# Nanobody variants against a Trichuris prefoldin subunit

A glutamate stands out on one helical face of this Trichuris prefoldin subunit, its acidic side chain set among leucines, alanines and an isoleucine. The nanobody designs reviewed here are modelled against that face. Their structures, and everything said about their binding, come from computational prediction rather than measurement.

Target: MPIFRLNAMGTNAEEELKKSFQHLQAQRLQTQQSVQQANALIQAQEKKLKKLSIIRSEVLCPIPKSNLFLGIGRMYIHTNEKEICRVLDDATELATNTLELLKTEKAAIEENFKKAEDSVREKIRLIKETSAS

Starting nanobody: QVQLVESGGGLVQPGGSLRLSCAASRSDLTYLLMGWYRQAPGKERESVASHFLFGGTRYADSVKGRFTISRDNAKNTVYLQMNSLKPEDTAVYYCTTRALDGSRESWGQGTQVTVSS

Numbering runs sequentially along each chain and follows no antibody scheme. The glutamate is target E105, and at the start it takes hydrogen bonds from the binder's CDR2 backbone at L53, F54, G55 and G56. Each design makes its swaps on the current lead, initially the starting nanobody, and is compared with it.

## CDR1 and the target's leucine patch

The first design pairs L32D with R98K. Binder L32, in CDR1, rests against target T98, L101 and L102, while binder R98, in CDR3, hydrogen-bonds to target T98 and the backbone of target L94. Predicted affinity falls steeply, and the model finds no reliable pose. A carboxylate is probably costly beside the leucines, and lysine offers fewer hydrogen-bond donors than arginine, but the effects cannot be separated.

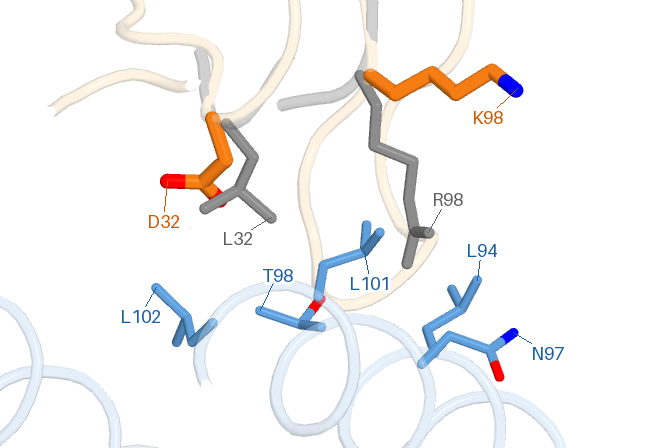
L32D and R98K are laid onto the earlier pose, with old side chains gray, new ones orange, and target L94, N97, T98, L101 and L102 blue. Here and below, any dashes link polar atoms that lie close in one sampled model; the text counts only contacts that most of the models share.

The next design puts L32M at the same patch and adds R58A in CDR2, where the arginine only grazes target T104. It is a far poorer predicted binder and cannot be placed with confidence. Methionine stays nonpolar but lacks leucine's branched shape, so fit may matter, although losing the arginine could also be responsible.

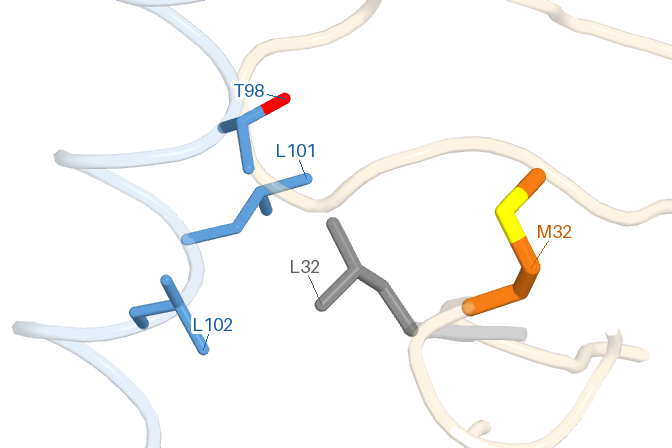
L32M is overlaid on the earlier pose beside target T98, L101 and L102.

L32S alone replaces the leucine facing target T98, L101 and L102 with a small polar residue. By the model, this design is much less likely to bind. No dependable pose emerges, and the single swap suggests that the patch needs nonpolar cover that serine cannot give.

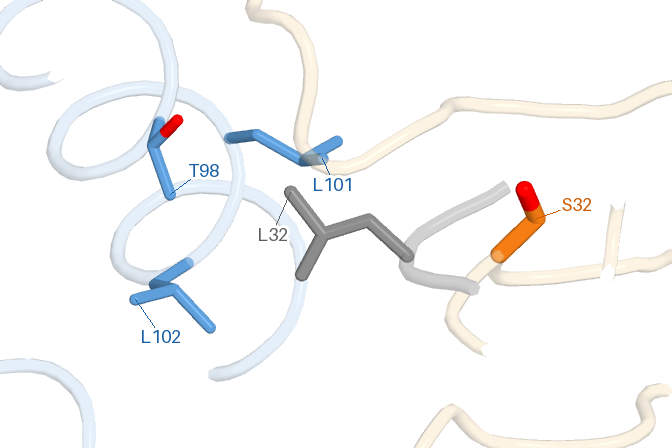
L32S is shown with target T98, L101 and L102.

## The CDR2 rings and the CDR3 flank

F52K and F54L together change the CDR2 phenylalanines. Binder F52 lies against target E105, while F54 contacts target Q37, A38, L41, E105 and I109. Predicted affinity is far lower, and the binder's position becomes uncertain. Lysine might be expected to pair with the glutamate, but any such attraction apparently fails to make up for losing both rings.

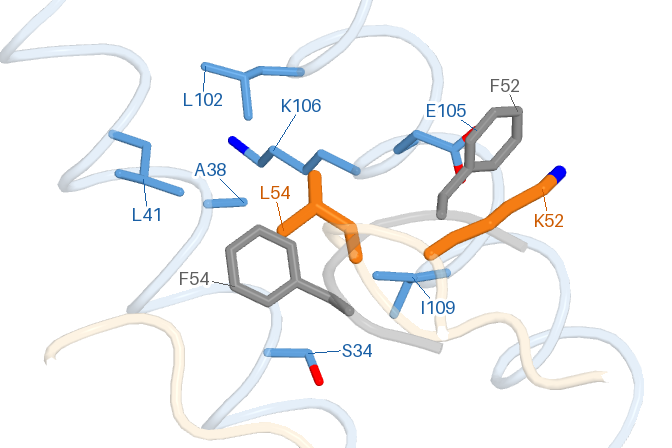
F52K and F54L appear among target S34, A38, L41, L102, E105, K106 and I109.

In CDR3, G102S comes with E105F, a swap of the binder's own glutamate. Binder G102 just brushes target L94, and binder E105 has no steady partner on the target. Predicted affinity rises, and this design becomes the current lead.

The new contacts are light: binder S102 still brushes target L94, and binder F105 grazes target L101. Elsewhere, binder F52 gains contact with target T104, the F54 backbone hydrogen-bonds to target S34, and binder T57 bonds to target N112. Binder R98 loses its bond to target L94, and binder L100 leaves target L41. Trading a charge for a ring near the leucines may help the binder settle, though neither swap is tested alone.

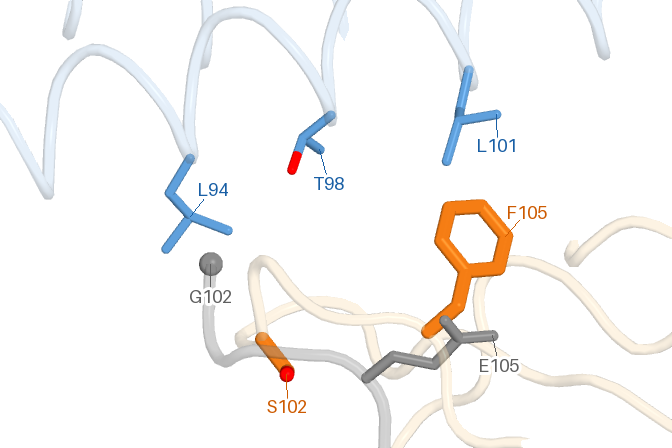
Binder swaps G102S and E105F are shown near target L94, T98 and L101.

F52L with R58W moves the aromatic character along CDR2. In the current lead, binder F52 touches target T104 and E105, and binder R58 lies along target T104 and A108. The result is a much poorer predicted binder with no convincing pose. Leucine may be a poor substitute for a flat ring, tryptophan may crowd the helix, or both.

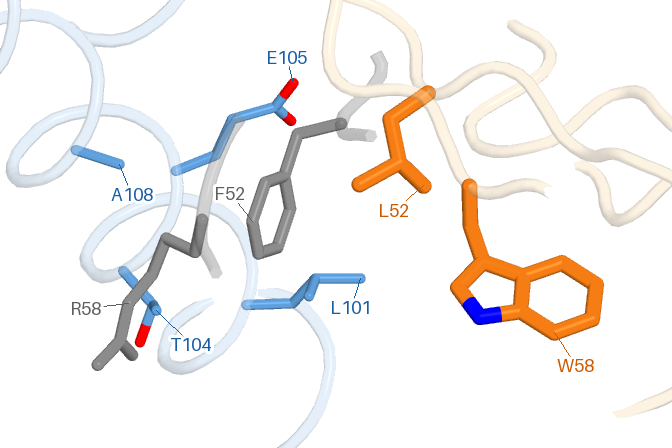
F52L and R58W are drawn with target L101, T104, E105 and A108.

F54N replaces the ring that covers target Q37, A38, L41 and E105, at a position whose backbone bonds to target S34 and E105. Predicted affinity falls. The binder adopts a different pose, with N54 against target Q30. The phenylalanine probably helps fix the orientation by bridging the two helical stretches, which a small amide is ill suited to do.

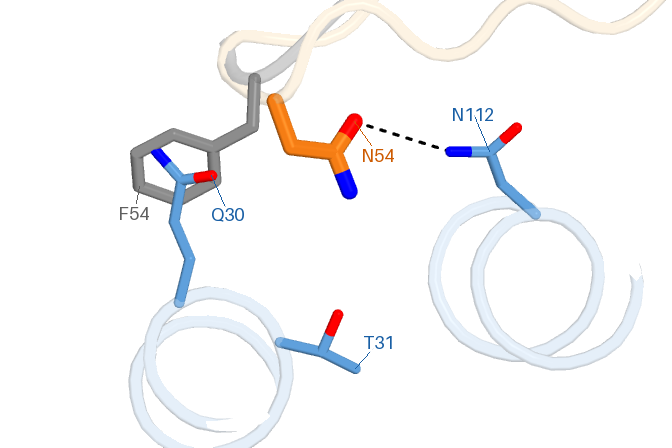
F54N is shown near target Q30, T31 and N112, with the old binder laid onto the new pose.

## The helix from target N97 to E105

Another design combines L32N with R98W. Binder L32 still covers target T98, L101 and L102, while binder R98 lies against target N97 and L101 and hydrogen-bonds to target T98. The model rates it far less likely to bind and gives it no trustworthy placement. Asparagine plausibly shares serine's mismatch with the leucine patch, which leaves the effect of tryptophan unknown.

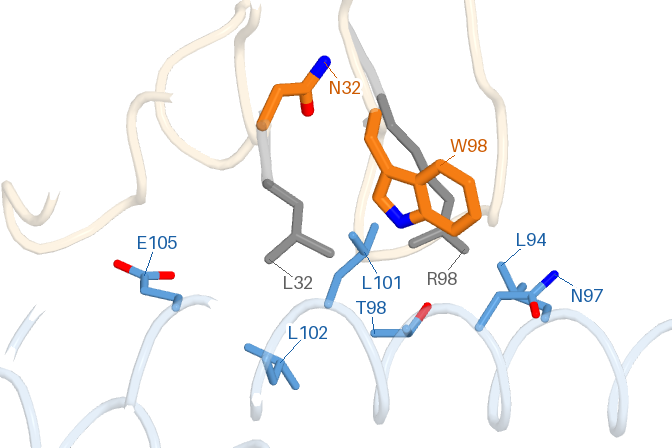
L32N and R98W are laid onto the earlier pose by target L94, N97, T98, L101, L102 and E105.

F52N, made alone, changes the ring resting on target T104 and E105. Predicted affinity falls sharply, and no pose is well supported. Although both target residues are polar, their methyl and methylene groups offer a nonpolar surface that a phenyl ring probably covers better than a short amide.

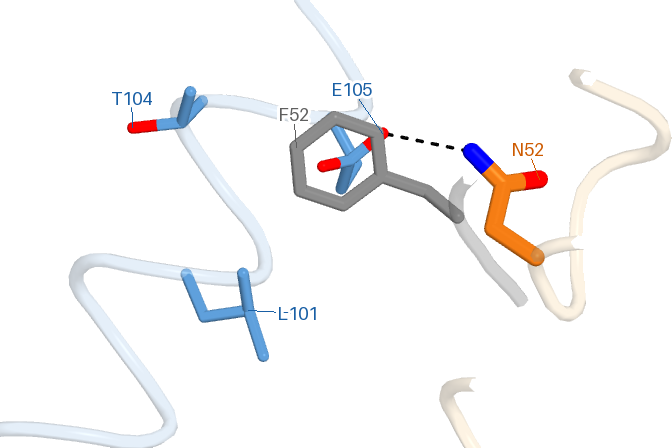
F52N is shown beside target L101, T104 and E105.

## CDR2 from target T104 to N112

T57I removes the hydroxyl from a binder residue that hydrogen-bonds to target N112. This design is a better predicted binder and takes over as the current lead. Binder I57 makes only glancing contact with target A108 and N112, while its neighbour R58 gains a salt bridge to target E111. Isoleucine keeps threonine's branching and adds nonpolar bulk, which may seat this stretch better, but its own light contacts do not explain the gain.

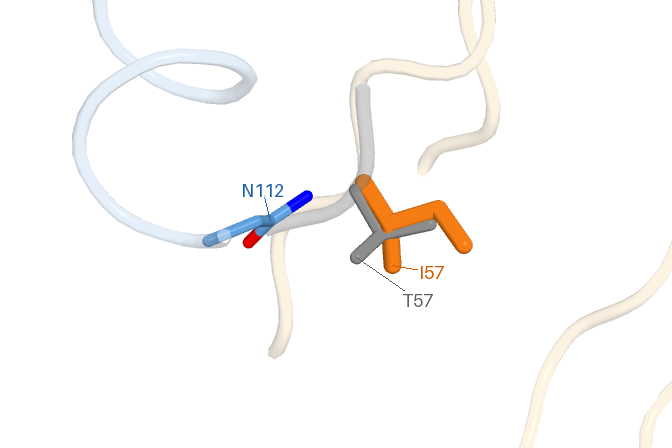
T57I is shown next to target N112.

G56T in CDR2 is paired with R98V in CDR3. Binder G56 skims target E105, A108, I109 and N112, and binder R98 bonds to target T98 while lying against it and target L101. Predicted affinity is lower.

Binder T56 presses on target E105 and hydrogen-bonds to it through backbone and side chain, whereas V98 hardly reaches target L101. Binder F54 gains target I109, binder S103 bonds to target T98, and binder R104 meets target L94. However, F52 loses target T104, and F54 loses target L41 and its bond to S34. The added hydrogen bonds seem not to repay the disturbed rings and the missing arginine.

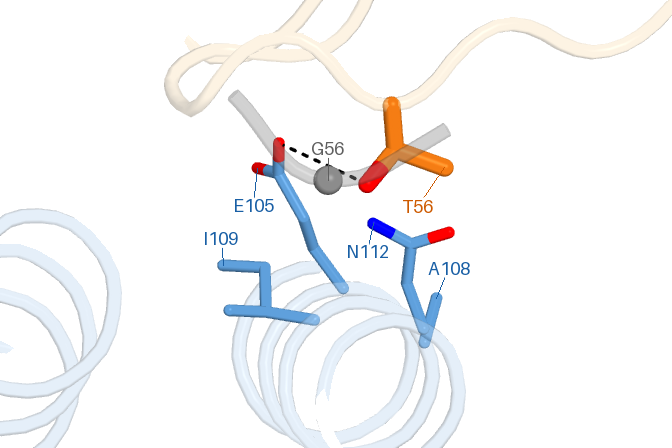
G56T is drawn with target E105, A108, I109 and N112.

F52H puts a smaller, more polar ring where phenylalanine touches target T104 and E105. The design is far less likely to bind, by the model, and has no reliable pose. Aromatic character alone appears insufficient here, so the phenyl ring's size or hydrophobicity probably matters.

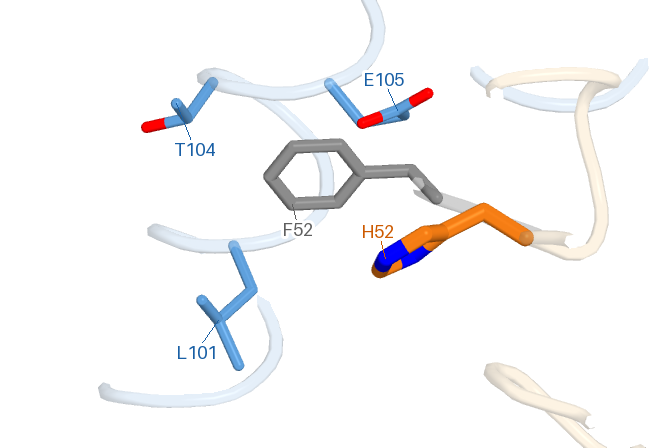
F52H appears beside target L101, T104 and E105.

## The rim of the site and the CDR2 contacts

R58L and L100Q alter separate edges of the interface. Binder R58 touches target A108 and forms the salt bridge with target E111, while binder L100, in CDR3, is back against target L41 in the current lead. Predicted affinity is higher, and both swaps are carried forward.

Binder L58 keeps the contact with target A108 without the salt bridge, and Q100 only brushes target L94. Binder S103 gains target E93, while L32 loses target L102 and R98 no longer lies closely against target T98. Leucine may suit the small nonpolar alanine, and exposed salt bridges often contribute little, but either swap could account for the rise.

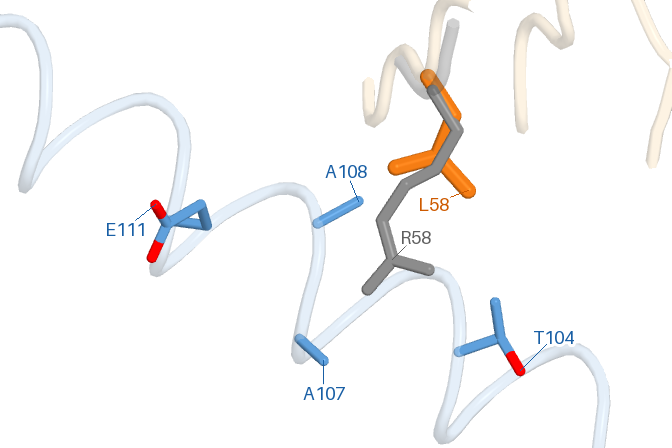
R58L is shown with target T104, A107, A108 and E111.

F52H is now made on this current lead, where the phenylalanine still rests on target T104 and E105. Predicted affinity falls a long way. The pose shifts and H52 sits against target A108 and I109. Binder L32 loses target L101, and F54 loses target Q37 and its backbone bond to S34. This suggests that F52 helps hold both CDR1 and CDR2 in register.

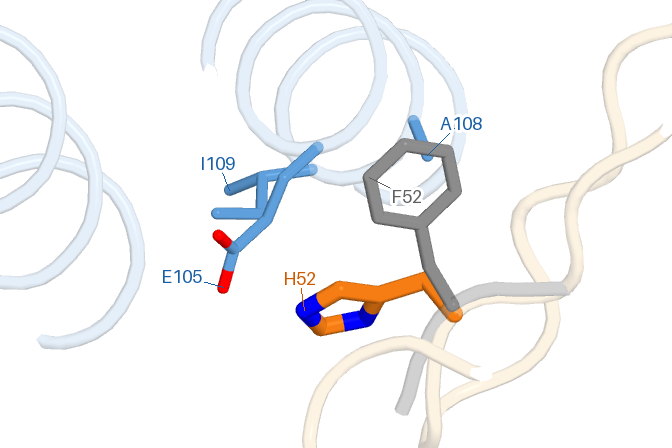
F52H is shown near target E105, A108 and I109, with the old binder overlaid on the new pose.

I57L and S102D change lightly engaged binder residues: I57 skims target A108 and N112, and S102 skims target L94. Predicted affinity is about the same, so the current lead stays. Binder L57 makes a backbone hydrogen bond to target N112, D102 remains at the edge of target L94, and S103 loses target E93. Both positions seem exposed enough to accept these swaps.

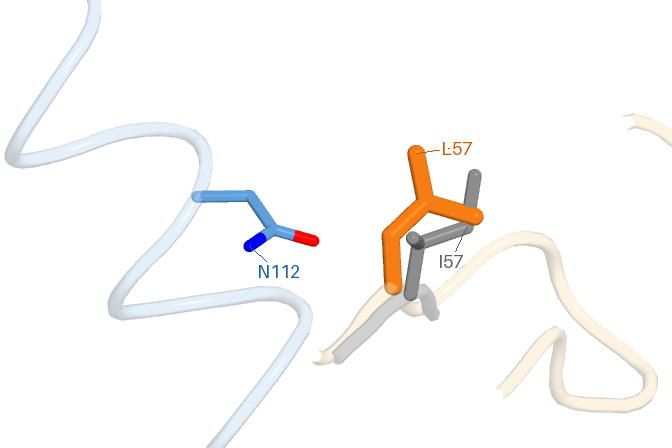
I57L is drawn beside target N112.

F52N with I57T replaces the ring on target T104 and E105 and restores threonine where isoleucine grazes target A108 and N112. This is a far poorer predicted binder, which the model cannot place reliably. F52N is probably the main cause, given its earlier effect alone, though undoing T57I may add to the loss.

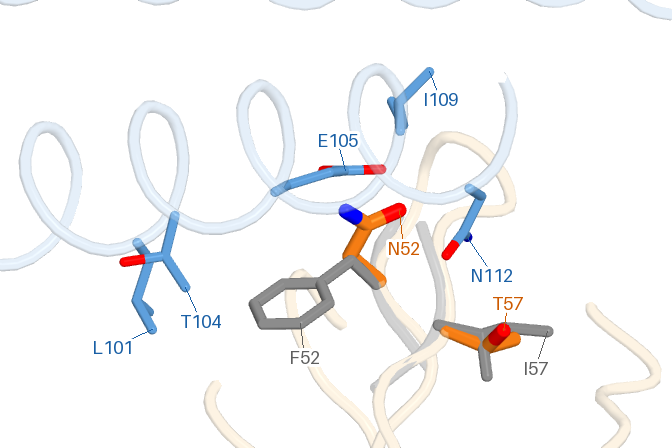
F52N and I57T are laid onto the earlier pose with target L101, T104, E105, I109 and N112.

I57V trims a carbon from the binder side chain that lightly touches target A108 and N112. Predicted affinity is essentially unchanged, and the swap is not kept. The V57 backbone hydrogen-bonds to target N112, and binder S103 gains contact with target N97. The exact shape of the aliphatic side chain at position 57 appears to matter little.

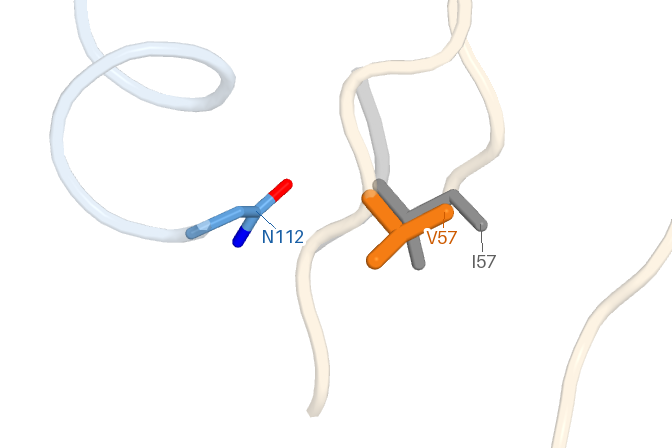
I57V is shown with target N112.

## The whole interface

The best design overall carries T57I, R58L, L100Q, G102S and E105F. It is a far better predicted binder than the starting nanobody, and its interface is modelled with confidence.

Final nanobody: QVQLVESGGGLVQPGGSLRLSCAASRSDLTYLLMGWYRQAPGKERESVASHFLFGGILYADSVKGRFTISRDNAKNTVYLQMNSLKPEDTAVYYCTTRAQDSSRFSWGQGTQVTVSS

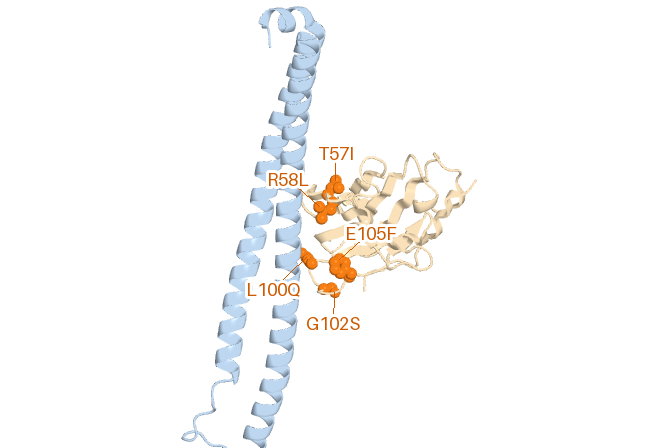
The final complex is shown with the target pale blue, the binder pale orange, and side chains that differ from the start as orange spheres.

The predictions favor a binder that offers target E105 backbone hydrogen bonds from positions 54 and 55 and flanks it with nonpolar rings. Binder F52 covers target T104 and E105, and F54 reaches across to target Q37, A38 and L41 while its backbone bonds to target S34. In CDR1, they favor leucine at position 32 against target T98 and L101. Binder R98, bonded to target T98 and lying along L101, is reasonable to keep, although it is never swapped alone.

The rim allows more choice. The model prefers isoleucine to threonine at binder position 57 and accepts valine or leucine about equally. Binder L58, against target A108, is favored together with Q100, as is binder S102 together with F105, but only as pairs. Binder S103 rests on target E93 and L94. Framework K64 lies near the like charge of target K115, a possible repulsion that no design tests.

The predictions argue against small or polar side chains at binder positions 32, 52 and 54, including histidine at 52. Even nonpolar replacements there fare badly, though each comes with a second swap. Overall, they favor keeping these hydrophobic contacts intact over adding hydrogen bonds at their expense.